# Design review: a minibinder for an iron-molybdenum cofactor biosynthesis domain

The target is a bacterial dinitrogenase iron-molybdenum cofactor biosynthesis domain-containing protein.

Target sequence: MKIVIPVLEDNGKSSPISEHFGHAPYFAFITLNDNSYEVEVIKNPLEEHGPGDIPNYLNDKGVNMLVVRGIGGRAIAFFEQFGIQVIRGADGTVEEIIEALKEHKLIDREYEVKEKFHNH

The 66-residue starting binder: SVDYAAMSLDEIVAIYLRESAYPSKEMLAAARAGDKERFLVLFELWIDAREHPEDFDHPSAEELQQ

A model of the two together, with the target as the first chain:
């Protein structure tokens, strides 16, 4: 599973989430494995451009999930075309966010499956 | 505003290739297949993001008040 988080700096797992994804200076790409995860922080190649190309860039990176503080409905619609799940309202560092997601995914796995099933 | 649905596939592909900083693999595949319907869905989202960047990167004022 591959997660992306827009971040303010390249400080690995300690990188703080950016307020906005479109002009974030960096993206943290997280590859989740069974008992571990790897973080790669990459400078945003589209920072100087309008944010409309970012969903295409992230889709080509094979991202499954985007985690942000805030995002507009236009961007959500774009990510939905690629099947990229958007998690909103996150805060803190990459490590803190991933730990919260791992706890939710591991503990509430049946809840997420049931919720998606009911929402079809 | 512009009615991109009334334009030919070749015309909207030309706009996209000229102005995109990161051309989508999926949009290019739709263009090669002649699939204007699929291309246009993604193209209109891309154009809308360029015309309304303030409503893309963060919630609109209306969304914040809900």
């Amino acid at each position: 599973m591959k997660i992306v988080i827009p971040v303010l700096e390249d400080n690995g797992k300690s990188s703080p989430i950016s307020e906005h994804f479109g002009h974030a200076p960096y993206f943290a790409f997280i590859t989740l494995n069974d008992n571990s995860y790897e973080v790669e922080v990459i400078k945003n190649p589209l920072e100087e451009h309008g944010p409309g190309d970012i969903p295409n860039y992230l889709n080509d990176k094979g991202v499954n999930m985007l985690v942000v503080r805030g995002i507009g409905g236009r961007a959500i619609a774009f990510f939905e075309q690629f099947g990229i799940q958007v998690i909103r309202g996150a805060d803190g560092t990459v490590e803190e966010i991933i730990e919260a997601l791992k706890e939710h995914k591991l503990i509430d796995r049946e809840y997420e499956v049931k919720e998606k099933f009911h929402n079809h | 505003s512009v009615d991109y649905a009334a334009m030919s596939l070749d015309e909207i592909v030309a706009i996209y290739l000229r102005e995109s900083a990161y051309p989508s693999k999926e949009m290019l595949a739709a263009a090669r297949a002649g699939d204007k319907e699929r291309f246009l869905v993604l193209f209109e989202l891309w154009i809308d993001a360029r015309e309304h960047p303030e409503d893309f990167d963060h919630p609109s004022a209306e969304e914040l008040q809900q």

The target's site combines glycine-rich loops with helices bearing acidic Asp53 and Asp60, basic Arg74, and aromatic Phe78 and Phe82. Below, target residues are labelled as such, and all others belong to the binder. All structures and binding effects are computed, and none has been tested experimentally.

Each mutant is made from the baseline, the best design so far, and compared with it.

## L45Q and F56M

Bearing L45Q and F56M, the binder is predicted to bind with about unchanged strength. Gln45 trades nonpolar contact with target Gln81 for a hydrogen bond, while Met56 loses the ring's reach to target Phe21, Pro51, Gly52 and Pro55. New interactions, including a salt bridge from Lys25 to target Asp60, may compensate. Neither mutation is kept.

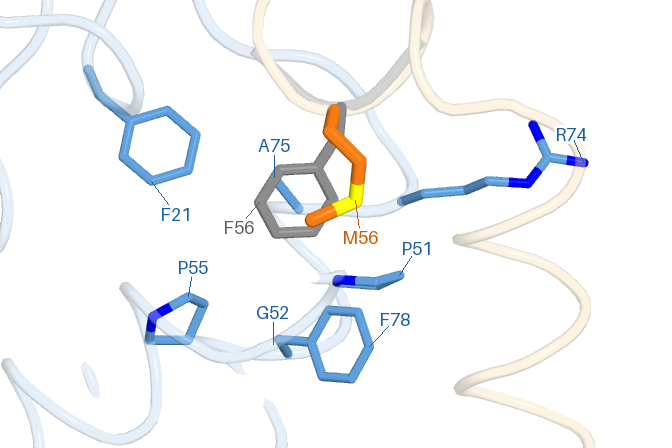
F56M, with the old side chain gray, the new one orange, and target residues including Phe21, Pro51 and Phe78 blue. Only one of the repeated predictions is pictured each time, with dashes for its possible hydrogen bonds; the text follows the consensus of the predictions, so the two can differ.

## A21H and L42V

The predicted effect of A21H and L42V on binding is an improvement. In its loop, His21 keeps alanine's backbone hydrogen bond to target Asp53 and adds a hydrogen bond to target His49. On helix 3, Val42 exchanges target Gln81 for Phe78 while retaining Phe82, a sensible setting for a nonpolar side chain. Either could account for the gain, and both enter the baseline.

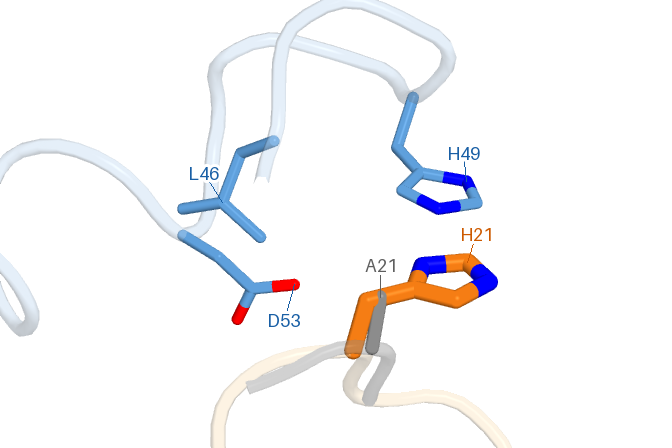
A21H near target Leu46, His49 and Asp53, with the old binder laid onto the new pose.

## H52E

The way I see it, H52E is a predicted loss for binding. His52 rests against target Arg74 from a loop, whereas glutamate hardly reaches it and forms no salt bridge. The ring's contact seems more useful here than an opposite charge. His52 stays.

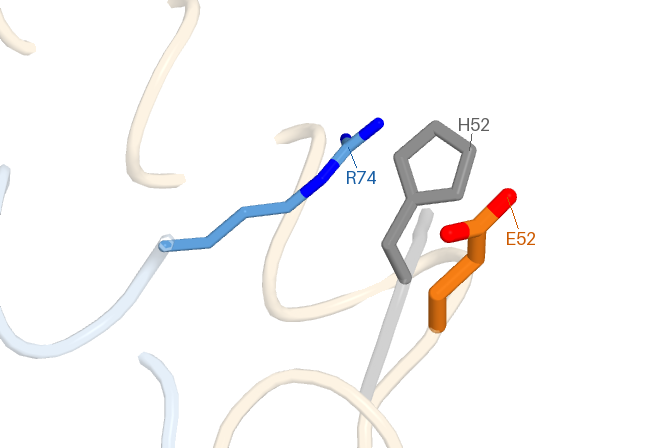
H52E beside target Arg74.

## E54D and P59E

With E54D and P59E, the binder is expected to bind much less strongly. Position 54 has no lasting target contact in either form. Pro59 lies against target Gly70 and Ile71, and glutamate loses the isoleucine. Removing proline may also loosen the binder's loop, though neither mutation is tested alone. Both are dropped.

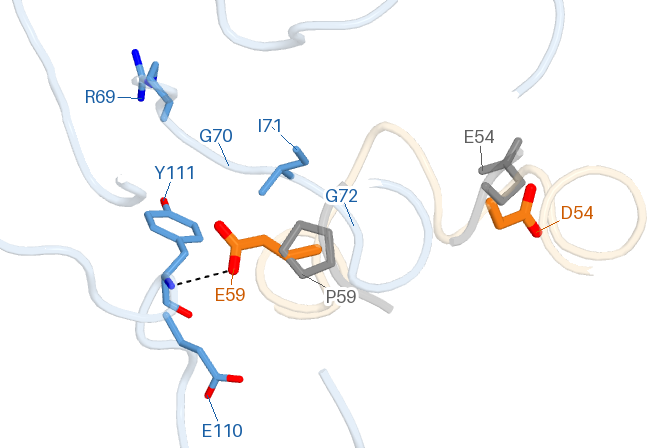
P59E and E54D, with target residues including Gly70, Ile71 and Gly72.

## Y22R and L45F

Judged against the baseline, the computed effect of Y22R and L45F is a reduction in binding. Tyr22 spans target Leu46, Asp53, Asn56 and Tyr57 and hydrogen-bonds to target Asp60. Arginine, despite the nearby acids, retains only target Leu46 and Tyr57. Phe45 adds contact with target Ala77, but the loss of tyrosine's broad fit plausibly dominates. The baseline stands.

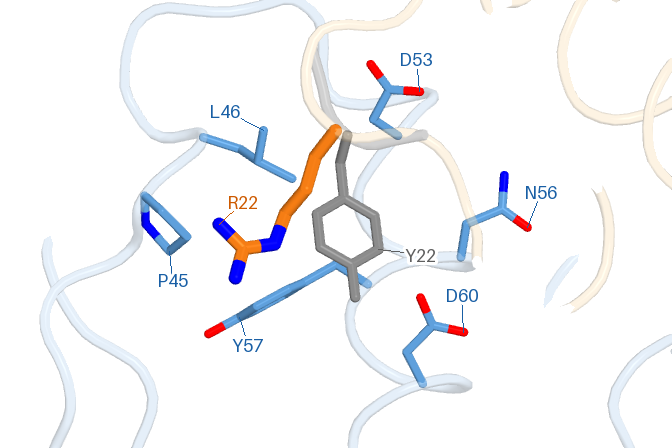
Y22R among target Leu46, Asp53, Asn56, Tyr57 and Asp60.

## S24G

I read S24G as a predicted gain for binding. Ser24 leans on target Asn56, which glycine only grazes, while Glu26 regains contact with target Phe82. These contacts do not readily explain the gain; glycine may let the loop adopt a more comfortable shape. Gly24 is carried forward.

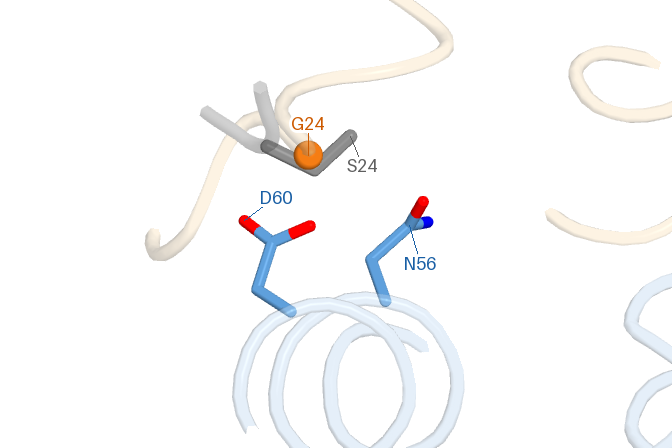
S24G near target Asn56 and Asp60.

## L64E

Bearing L64E, the binder has about the same predicted affinity. Neither side chain at this helix 5 position steadily engages the target, which probably explains why the added charge matters little. Leu64 stays.

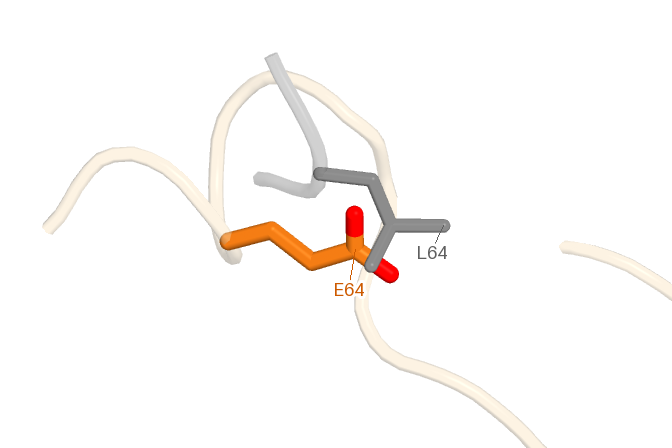
L64E, with no target residue close enough to draw.

## Y22N and A49Y

The modelled effect of Y22N and A49Y is weaker binding. The short Asn22 reaches only target Leu46, giving up target Asn56, Tyr57 and Asp60. Tyr49 gains contact with target Pro51 and Gly52, where alanine offers little. The result again suggests that Tyr22 is hard to replace, and neither mutation is kept.

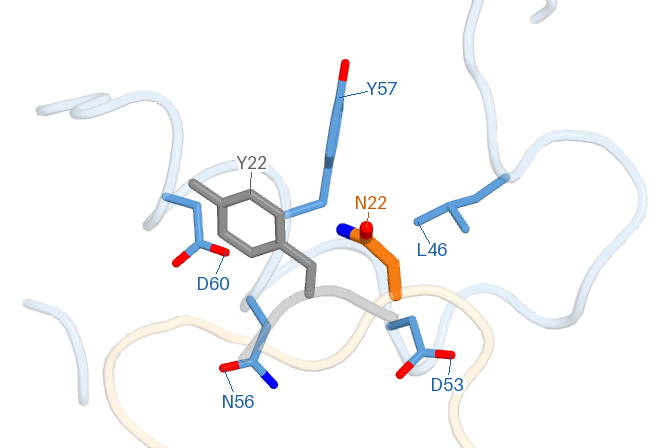
Y22N with target Leu46, Asn56, Tyr57 and Asp60.

## L45M and D57P

As I see it, L45M with D57P is a large predicted loss. Met45 keeps leucine's contacts and adds target Ala77. On helix 4, Asp57 hydrogen-bonds to the backbone of target Phe21 and Gly22; proline loses these bonds and touches only target His20. That lost polar anchor is the likelier cause, perhaps along with helix strain. Both mutations are dropped.

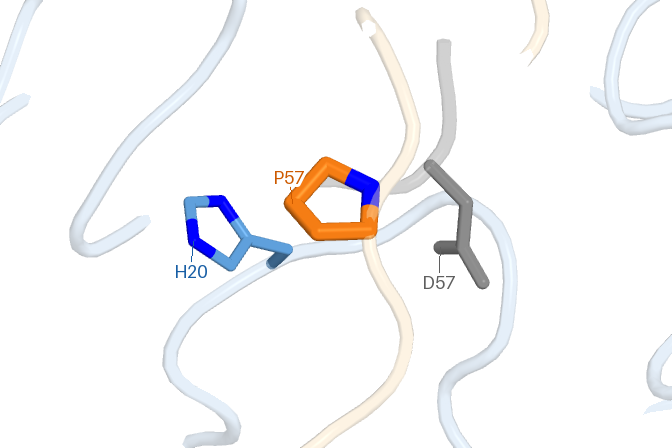
D57P beside target His20, with the old binder laid onto the new pose.

## V42Y and E44L

Carrying V42Y and E44L, the binder is predicted to bind more strongly. Tyr42 meets target Gln81 and Phe82, where valine meets target Phe78 and Phe82, and Ala49 now settles against target Phe78. Position 44 has no steady target contact before or after. The larger ring may cover the target helix better, or leucine may stabilize the binder's helix 3. Both join the baseline.

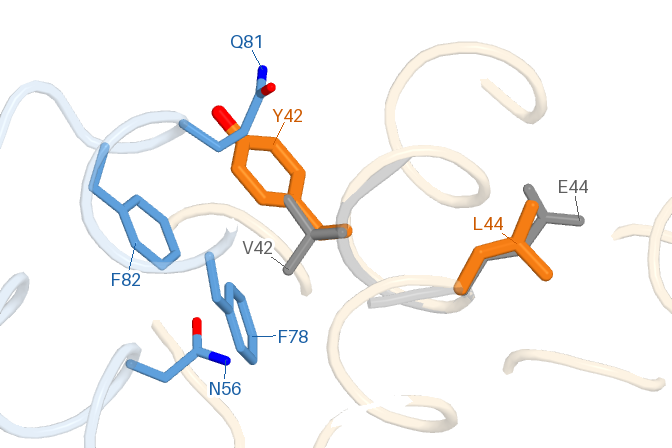
V42Y and E44L with target Asn56, Phe78, Gln81 and Phe82.

## H21F

The effect of H21F on predicted binding is a large reduction. Phenylalanine still touches target His49 but cannot form histidine's hydrogen bond, and it now presses against target Asp53. The earlier alanine also lacks that bond, so a bulky nonpolar ring beside an acid may be an additional cost. His21 stays.

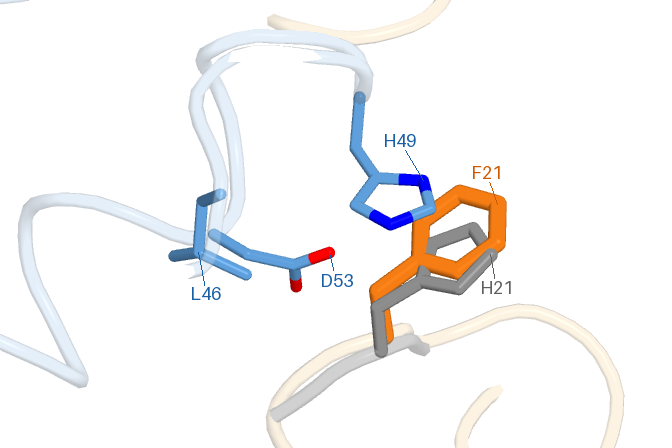
H21F near target Leu46, His49 and Asp53.

## K25N and A49E

To my eye, K25N with A49E is a large loss for modelled binding. Asn25 preserves lysine's contacts with target Asp60. Glu49 loses alanine's close fit against target Phe78, and the binder shifts on the target. A longer, charged side chain probably suits this aromatic surface poorly, although K25N could contribute. The baseline stands.

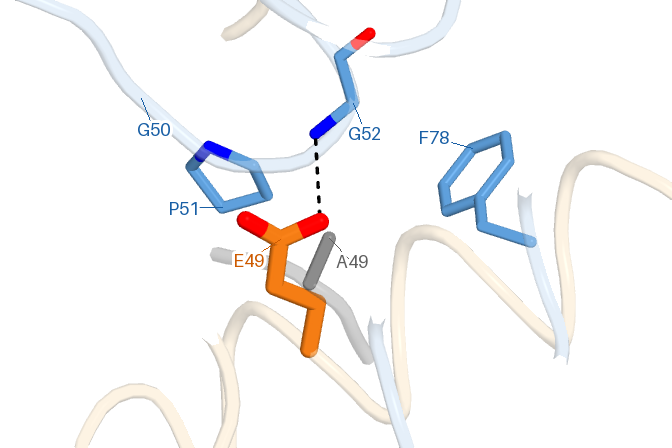
A49E near target Gly50, Pro51, Gly52 and Phe78.

## Y16F and L45Q

With Y16F and L45Q, the binder is expected to bind far less strongly. Either ring at 16 only brushes target Asn56. Gln45 keeps target Ala77 and Phe78 but loses target Gln81, and Trp46 loses its hydrogen bond to target Asp53. Since L45Q also appears in an earlier neutral mutant, the cause may be its changed surroundings or a structural role for the Tyr16 hydroxyl. Neither is kept.

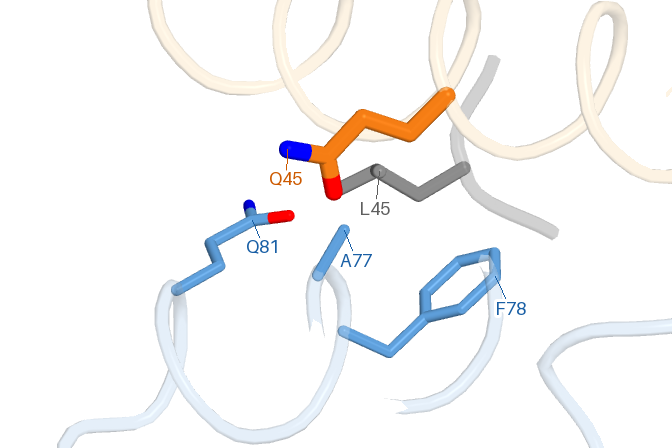
L45Q beside target Ala77, Phe78 and Gln81.

## F56W and E63D

The computed effect of F56W and E63D is a reduction in binding. Trp56 keeps most of phenylalanine's neighbours but exchanges target Phe79 for Phe78. Asp63 preserves glutamate's hydrogen bond to the backbone of target Gly73. The larger ring may seat less well, though such similar contacts leave the cause uncertain. Both are dropped.

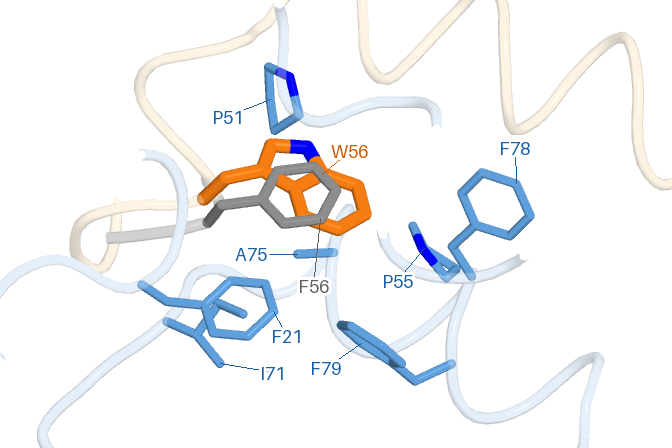
F56W among target Phe21, Pro51, Pro55, Phe78 and Phe79.

## F56Y

The way I see it, F56Y is a large predicted loss. Tyr56 gains a backbone hydrogen bond with target Gly22 but leaves target Pro55, while Asp55 and His58 lose hydrogen bonds to target Gly73 and Gly72, respectively. The added hydroxyl probably fits this nonpolar pocket poorly and unsettles its neighbours. Phe56 stays.

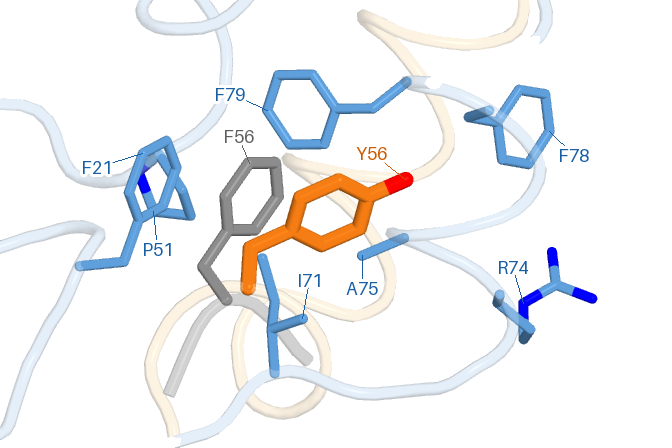
F56Y among target Phe21, Pro51, Ala75 and Phe79.

## H52R and F56E

Bearing H52R and F56E, the binder is predicted to bind much less strongly. Arg52 maintains contact with target Arg74 but brings like charges together. Glu56 merely skims the pocket that phenylalanine fills. Repulsion and lost hydrophobic contact may both contribute, and neither mutation is kept.

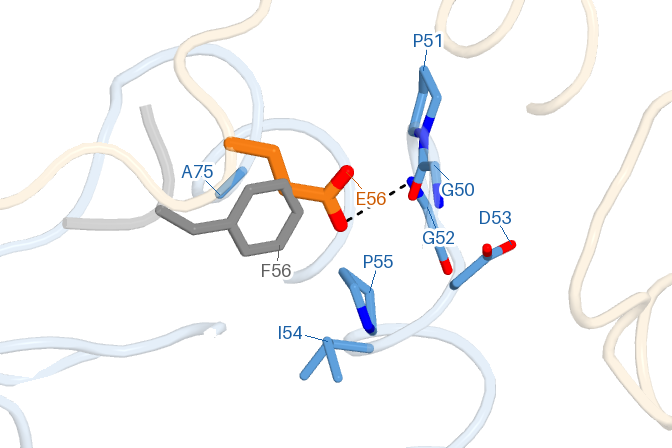
F56E with target residues including Pro51, Pro55 and Ala75.

## What this target wants from a binder

The best design carries A21H, S24G, L42Y and E44L, and its predicted binding is far better than the starting binder's.

Final sequence: SVDYAAMSLDEIVAIYLRESHYPGKEMLAAARAGDKERFLVYFLLWIDAREHPEDFDHPSAEELQQ

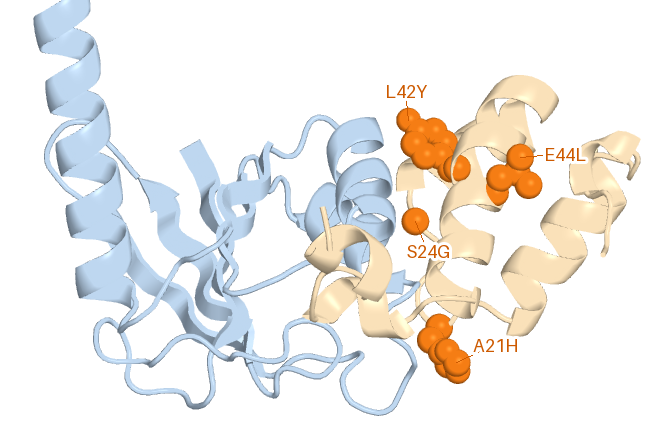
The final complex, with the target pale blue, the binder pale orange and side chains that differ from the start as orange spheres.

The predictions favor phenylalanine at 56, in the pocket formed by target Phe21, Pro51, Pro55, Ala75 and Phe79, although methionine is tolerated in one pair. Single mutations also support a hydrogen-bonding histidine at 21, glycine at 24 and histidine at 52 against target Arg74.

Paired mutations point less firmly to Tyr22 for broad contact ending in a hydrogen bond, Asp57 for gripping the target backbone, and Pro59 against target Ile71. Along the target's aromatic helix, they favor tyrosine at 42, nonpolar leucine at 45 and a small alanine at 49.

The predictions disfavor a hydroxyl on the ring at 56, a bulky nonpolar ring at 21 and, with less certainty, charge at 49 or 56. They also caution against trading a well-seated ring for a complementary charge: neither Arg22 nor Glu52 forms the salt bridge its surroundings suggest.